Scientist: The target is a type II toxin-antitoxin system PemK/MazF family toxin from Bifidobacterium.

Target sequence: MTDCLPLPKKLRRFDVVRARVFYAEHDGRSKERPLAIVSLAVDGDTGIGIKITSKTHHAAGDLSLSGWRDAGLNMPSVARCAQLVRFRVDRLTGYYGRLTAEDIEDIANVLSSLNPSDFLWLSDDN

Starting binder sequence: MTKEEILEKFDEYLSEKDPRVDKLREKLEKAAEELSDEEFVKAAAKLVADLVENNGDLSQKIRKGAIQFLIELHHHASSKGYNLN

Predicted structure:
Amino acid sequence: MTDCLPLPKKLRRFDVVRARVFYAEHDGRSKERPLAIVSLAVDGDTGIGIKITSKTHHAAGDLSLSGWRDAGLNMPSVARCAQLVRFRVDRLTGYYGRLTAEDIEDIANVLSSLNPSDFLWLSDDN
Amino acid sequence: MTKEEILEKFDEYLSEKDPRVDKLREKLEKAAEELSDEEFVKAAAKLVADLVENNGDLSQKIRKGAIQFLIELHHHASSKGYNLN
Repeated sequence: MTDCLPLPKKLRRFDVVRARVFYAEHDGRSKERPLAIVSLAVDGDTGIGIKITSKTHHAAGDLSLSGWRDAGLNMPSVARCAQLVRFRVDRLTGYYGRLTAEDIEDIANVLSSLNPSDFLWLSDDN
Repeated sequence: MTKEEILEKFDEYLSEKDPRVDKLREKLEKAAEELSDEEFVKAAAKLVADLVENNGDLSQKIRKGAIQFLIELHHHASSKGYNLN
């Protein structure tokens, strides 16, 4: 996804941003991809985001974002609610927009249906 | 966050009455008194995860709050450099 905006001065929970995400294998591989912010520090320097992908693999915690266009994404997208990414705000590379209210509610419901052992924790560094 | 702030977040996210939540709150308070900051966060994350995984009949409000609190614990741990595996 190359069509994104400069970061706004203040980010909010449920903004959609672009971040580098390293694979769980810690083998040095990474890719830039959208994240939906689900936690943001009071001082705004770090956060947790849900990994977003255009690929459709039916895994536990996957949610098709019906409002992907309104959120500023360029193609139909899936929130992988079980794949959480720790990120630093100063490493973000772009801004897409903000999730719709419907998608926010659906994400909350999917998260509550998961077991903690279903989560895969990723990061913006190796 | 301090341990006191973490307990306040717990109370905020897990405000619905449930005796299993109440018992967990007591364990967290004891852990806060006995453990280092890092060990407390690790213990809290495990206890909250166990609450969700071992009690399939929790209300959706409690499950949602517990998962949100767990995400906040992982966020805090990351900002402090604690390793929660």

Colleague: All structures here are computer models, and the effects on binding are predicted from them rather than measured.

Scientist: What does V to W at position 52, in the binder's third helix, do?

Colleague: It is expected to hurt badly. Valine rests against target P116. Tryptophan also reaches L114 and F119, but neighbouring binder E53 loses its hold on target N115 and S117, suggesting that the large ring crowds this spot.

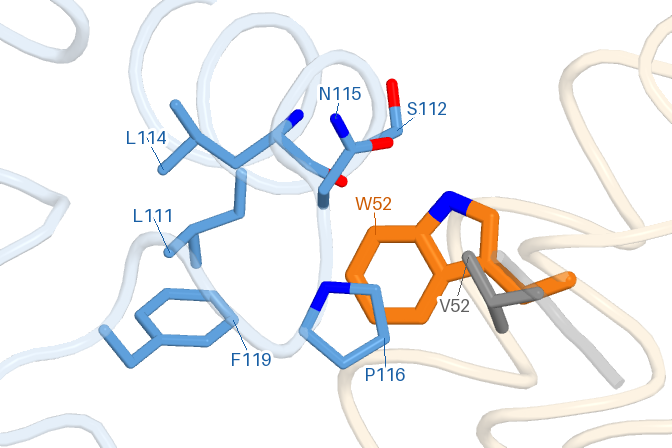
V to W at position 52, with the old side chain gray, the new one orange, and target residues including L114, P116 and F119 blue. Here and below, any dashes link polar atoms that lie close in one sampled model; the text counts only contacts that most of the models share.

Scientist: And R to E at position 63, in the fourth helix?

Colleague: That should also hurt greatly. Arginine hydrogen-bonds to the target backbone at S112 and L114. The glutamate candidate cannot be placed reliably, so its contacts are unknown.

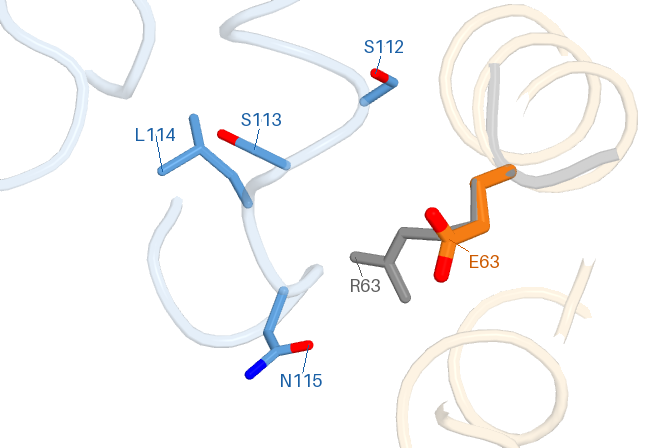
R to E at position 63, overlaid on the earlier pose beside target S112 and L114.

Scientist: What about R to M at position 63?

Colleague: Again, it is expected to hurt severely. Methionine is long but cannot donate arginine's hydrogen bonds, and no dependable binding arrangement emerges.

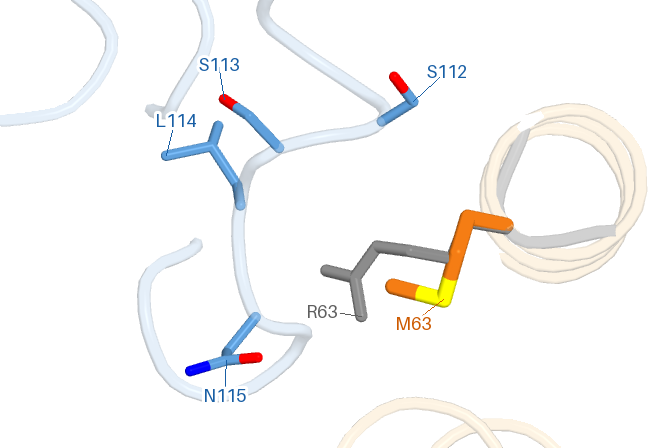
R to M at position 63, overlaid on the earlier pose near target S112 through N115.

Scientist: Farther along that helix, how does S to Y at position 78 fare?

Colleague: It is expected to help, and this candidate becomes the working design. Serine touches only target R86, whereas tyrosine also lies against T46 and F87, probably covering surface that serine cannot reach. Binder K64 also gains a salt bridge to target E105.

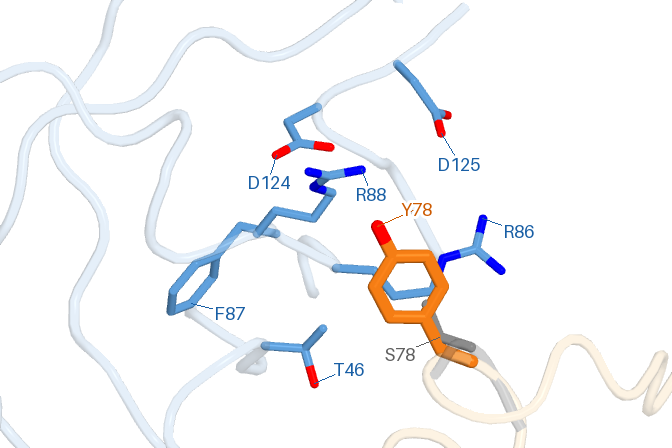
S to Y at position 78, with target T46, R86 and F87.

Scientist: With that tyrosine in place, what about H to V at position 75?

Colleague: Little change is predicted, so histidine stays. Its side-chain hydrogen bonds to target S39 and T46 disappear, but valine still nestles against S39, A41, G47 and I48, and its backbone bonds to T46. New contacts elsewhere, including binder Y78 with target D124, may compensate.

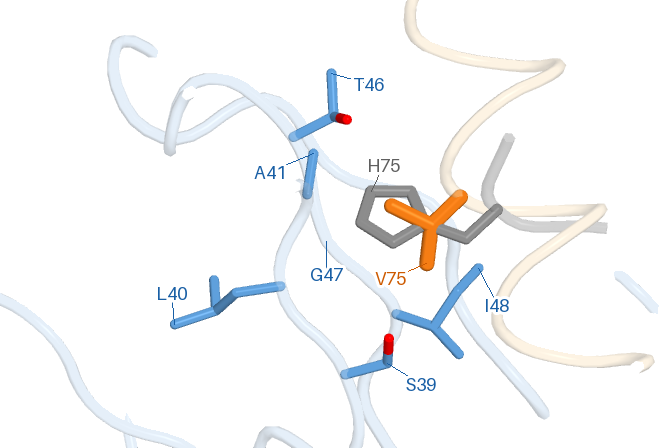
H to V at position 75, among target S39, A41, T46 and I48.

Scientist: How about I to R at position 67, midway along the helix?

Colleague: This is expected to hurt. Isoleucine sits on a hydrophobic patch of target L111, P116 and F119. Arginine bonds to the target backbone but leaves P116, and binder E53 and R63 lose hydrogen bonds. A charged group probably suits this oily surface poorly.

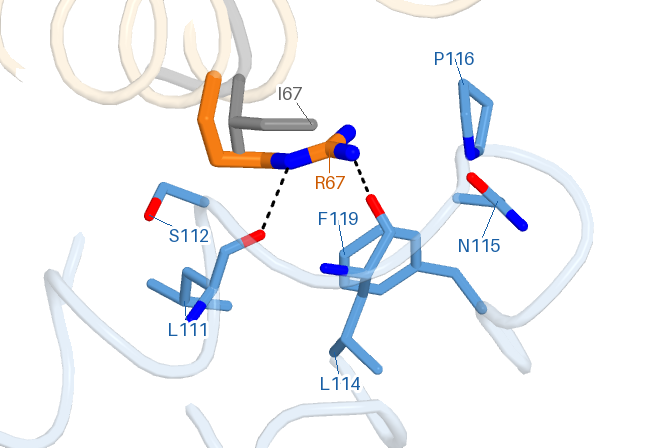
I to R at position 67, facing target L111, P116 and F119.

Scientist: What happens with R to Q at position 63?

Colleague: The prediction is that it hurts a great deal. Glutamine only grazes target S112, without arginine's backbone bonds, and binder Q60 loses its hydrogen bond to S112 too.

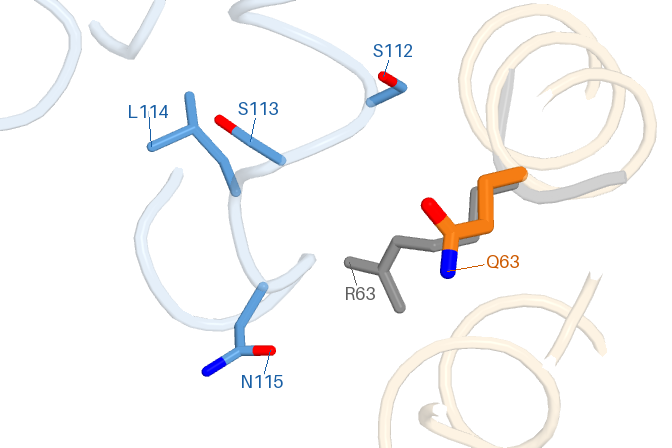
R to Q at position 63, beside target S112 and L114.

Scientist: And Y to Q at position 78?

Colleague: Expect it to hurt. Glutamine keeps contact with target T46 and R86 but trades packing against F87 for a hydrogen bond to its backbone. The salt bridge from binder K64 to target E105 also goes, and either change might contribute.

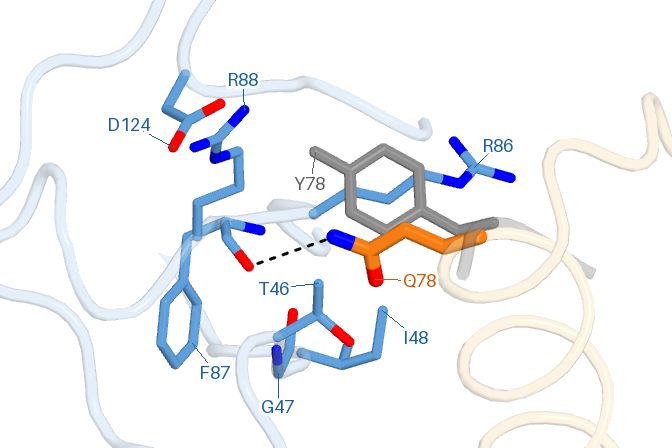
Y to Q at position 78, near target T46, R86 and F87.

Scientist: Suppose K to N at position 64 comes with I to D at position 67?

Colleague: Together they are expected to hurt, and the binder sits differently. Position 64 leaves target E105, N109 and S112 for R86 and W121. Position 67 abandons the hydrophobic patch for target I48 and a salt bridge with R86. Neither edit can be blamed alone.

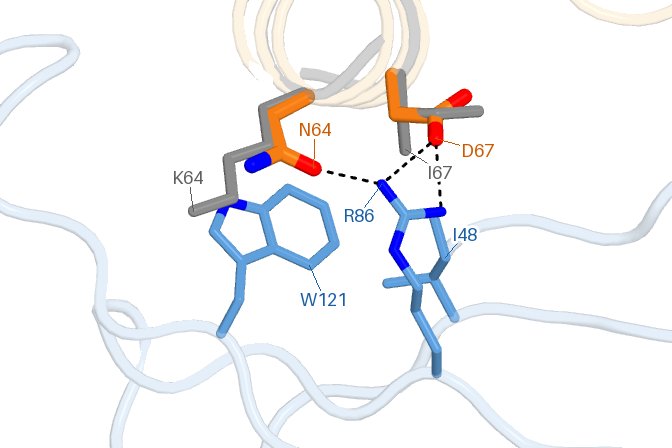
K to N at position 64 and I to D at position 67, with the old binder overlaid on the new pose near target I48, R86 and W121.

Scientist: What about Q to V at position 60 with H to R at position 75?

Colleague: That pair is predicted to hurt heavily. Glutamine bonds to target S112 and histidine fits against S39, T46 and their neighbours, but this candidate has no trustworthy placement to show which replacement matters.

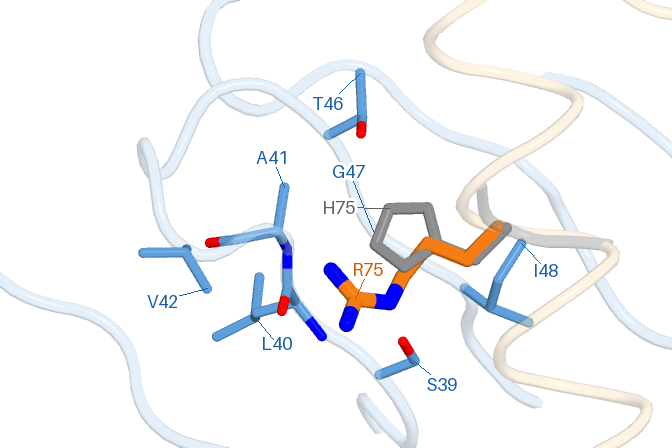
H to R at position 75, overlaid on the earlier pose among target S39, A41 and T46.

Scientist: And R to D at position 63?

Colleague: It is expected to make little difference, so arginine stays. Aspartate loses the backbone bonds and just brushes target S112, while binder Q60 switches its hydrogen bond from target S112 to N109. Arginine's bonds therefore seem dispensable here, and the contacts don't explain why the other replacements fare so much worse.

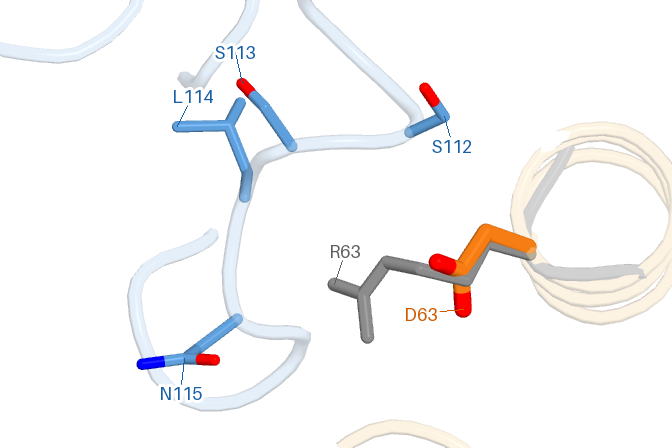
R to D at position 63, next to target S112 and L114.

Scientist: How does E to K at position 72 turn out?

Colleague: It should hurt substantially. Glutamate hydrogen-bonds to S39 on a target strand, and with lysine the binder finds no convincing position. The site may need a hydrogen-bond acceptor, which lysine's side chain lacks.

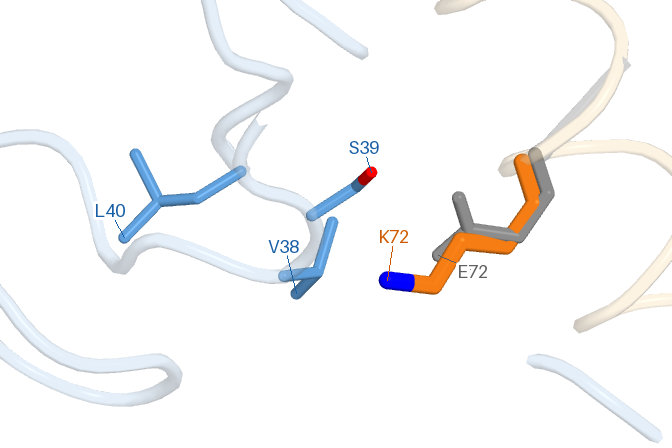
E to K at position 72, overlaid on the earlier pose by target V38, S39 and L40.

Scientist: What of E to D at position 72 plus H to A at position 75?

Colleague: The pair is expected to help, and both edits enter the working design. Aspartate keeps the bond to target S39. Alanine gives up histidine's side-chain bonds but still touches target A41, G47 and I48, and its backbone bonds to T46. Binder M1, H74 and Y78 gain contacts with target V42, I48 and D124, respectively. Smaller side chains may let the helix settle better, though neither edit is tested alone.

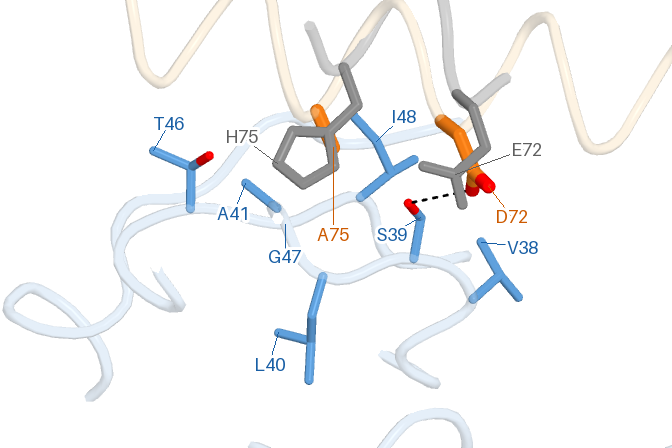
E to D at position 72 and H to A at position 75, with target S39, A41, T46 and I48.

Scientist: From there, what does Y to D at position 78 do?

Colleague: The predicted effect is neutral, and tyrosine is kept. Aspartate loses target F87, R88 and D124 but stays against T46 and forms a salt bridge with R86. Charge pairing may make up for the missing ring.

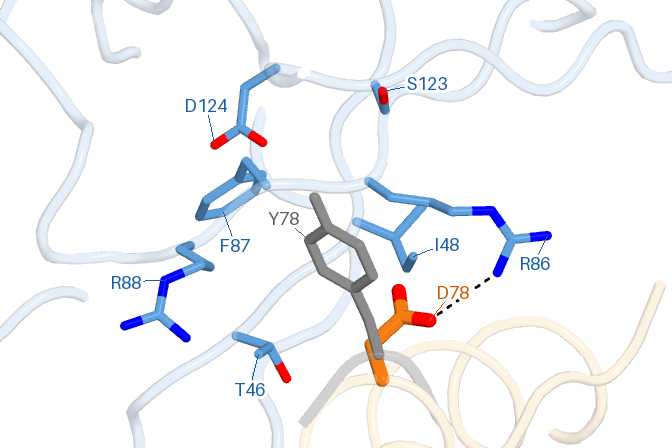
Y to D at position 78, near target T46, R86 and R88.

Scientist: And L to I at position 70 with Y to F at position 78?

Colleague: Together they should neither help nor hurt, so neither is adopted. Isoleucine meets target P116 as leucine does. Phenylalanine preserves the ring's packing without the hydrogen bond to target D124, suggesting that this bond adds little.

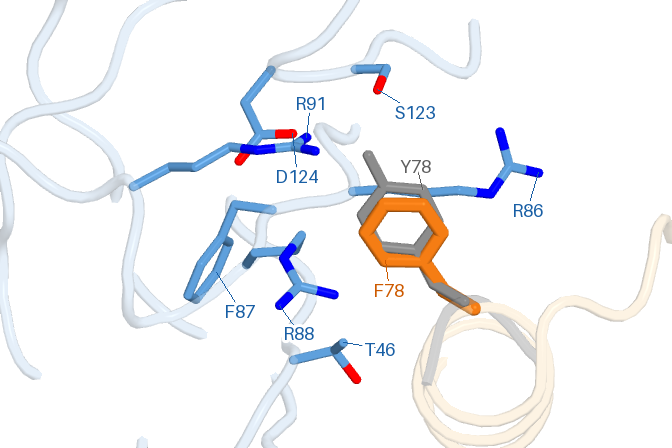
Y to F at position 78, with target R86, F87, R88 and D124.

Scientist: What about S to Y at position 79?

Colleague: No real change is expected, and serine remains. Serine bonds to target D45 and touches T46, while tyrosine lies against D43, D45 and T46 and bonds to T46 through its backbone. Wider contact with this acidic loop brings no apparent gain.

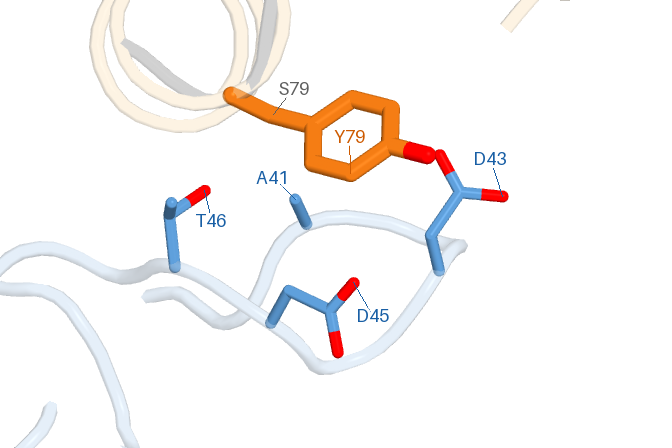
S to Y at position 79, beside target D43, D45 and T46.

Scientist: How about I to V at position 71 with S to L at position 79?

Colleague: Predicted binding holds about level, leaving the working design unchanged. The shorter valine keeps target I48 but loses L84 and L111. Leucine exchanges the bond to target D45 for contact with A41. The effects could cancel, or both could be small.

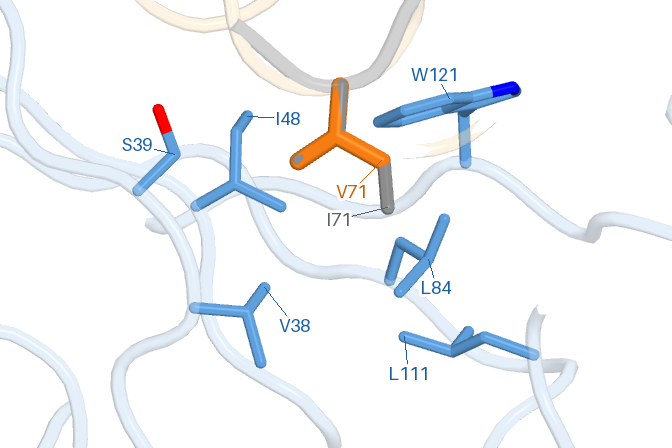
I to V at position 71, facing target I48, L84 and L111.

Scientist: And A to S at position 49, in the third helix?

Colleague: It is expected to be neutral, so alanine stays. Both small side chains rest on target P116, and serine's hydroxyl gains no hydrogen bond to the target.

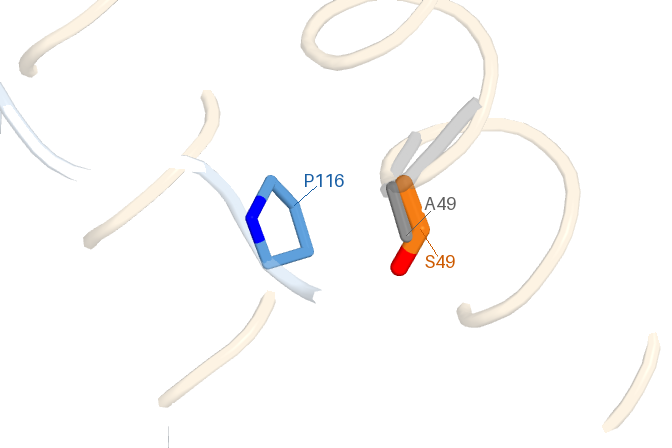
A to S at position 49, against target P116.

Scientist: Which candidate ranks highest overall?

Colleague: The one combining S to Y at position 78, E to D at position 72 and H to A at position 75. Together these are expected to help greatly relative to the start, and the interface is modelled with confidence.

Final sequence: MTKEEILEKFDEYLSEKDPRVDKLREKLEKAAEELSDEEFVKAAAKLVADLVENNGDLSQKIRKGAIQFLIDLHAHAYSKGYNLN

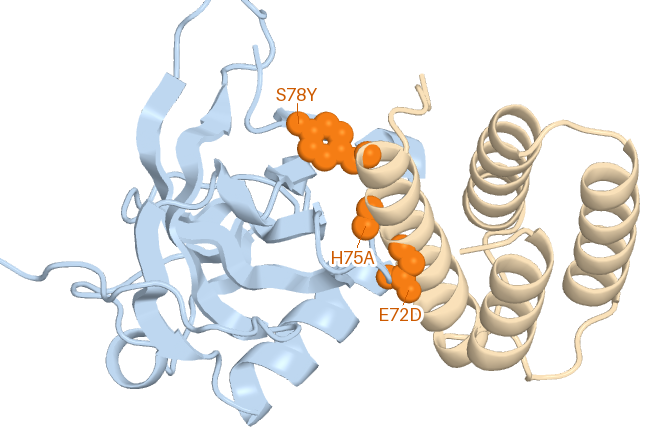
The whole final complex, with the target pale blue, the binder pale orange, and side chains that differ from the start as orange spheres.

Scientist: So what does this target want from a binder?

Colleague: The predictions favor a helix with a hydrophobic middle: binder I67 against target L111, P116 and F119, and binder I71 against target I48 and L84. Binder A49, V52 and L70 surround target P116, while binder E53, Q60, R63 and K64 supply hydrogen bonds nearby.

Farther along, they favor aspartate at 72, bonding to target S39, paired with a small alanine at 75. Position 78 does well with an aromatic ring against target R86 and F87, or an aspartate pairing with R86. Positions 49 and 79 appear more forgiving.

They argue against tryptophan at 52, charge at 67, lysine at 72, and serine or glutamine at 78. At 63, they favor keeping arginine, tolerate aspartate, and strongly disfavor glutamate, methionine and glutamine.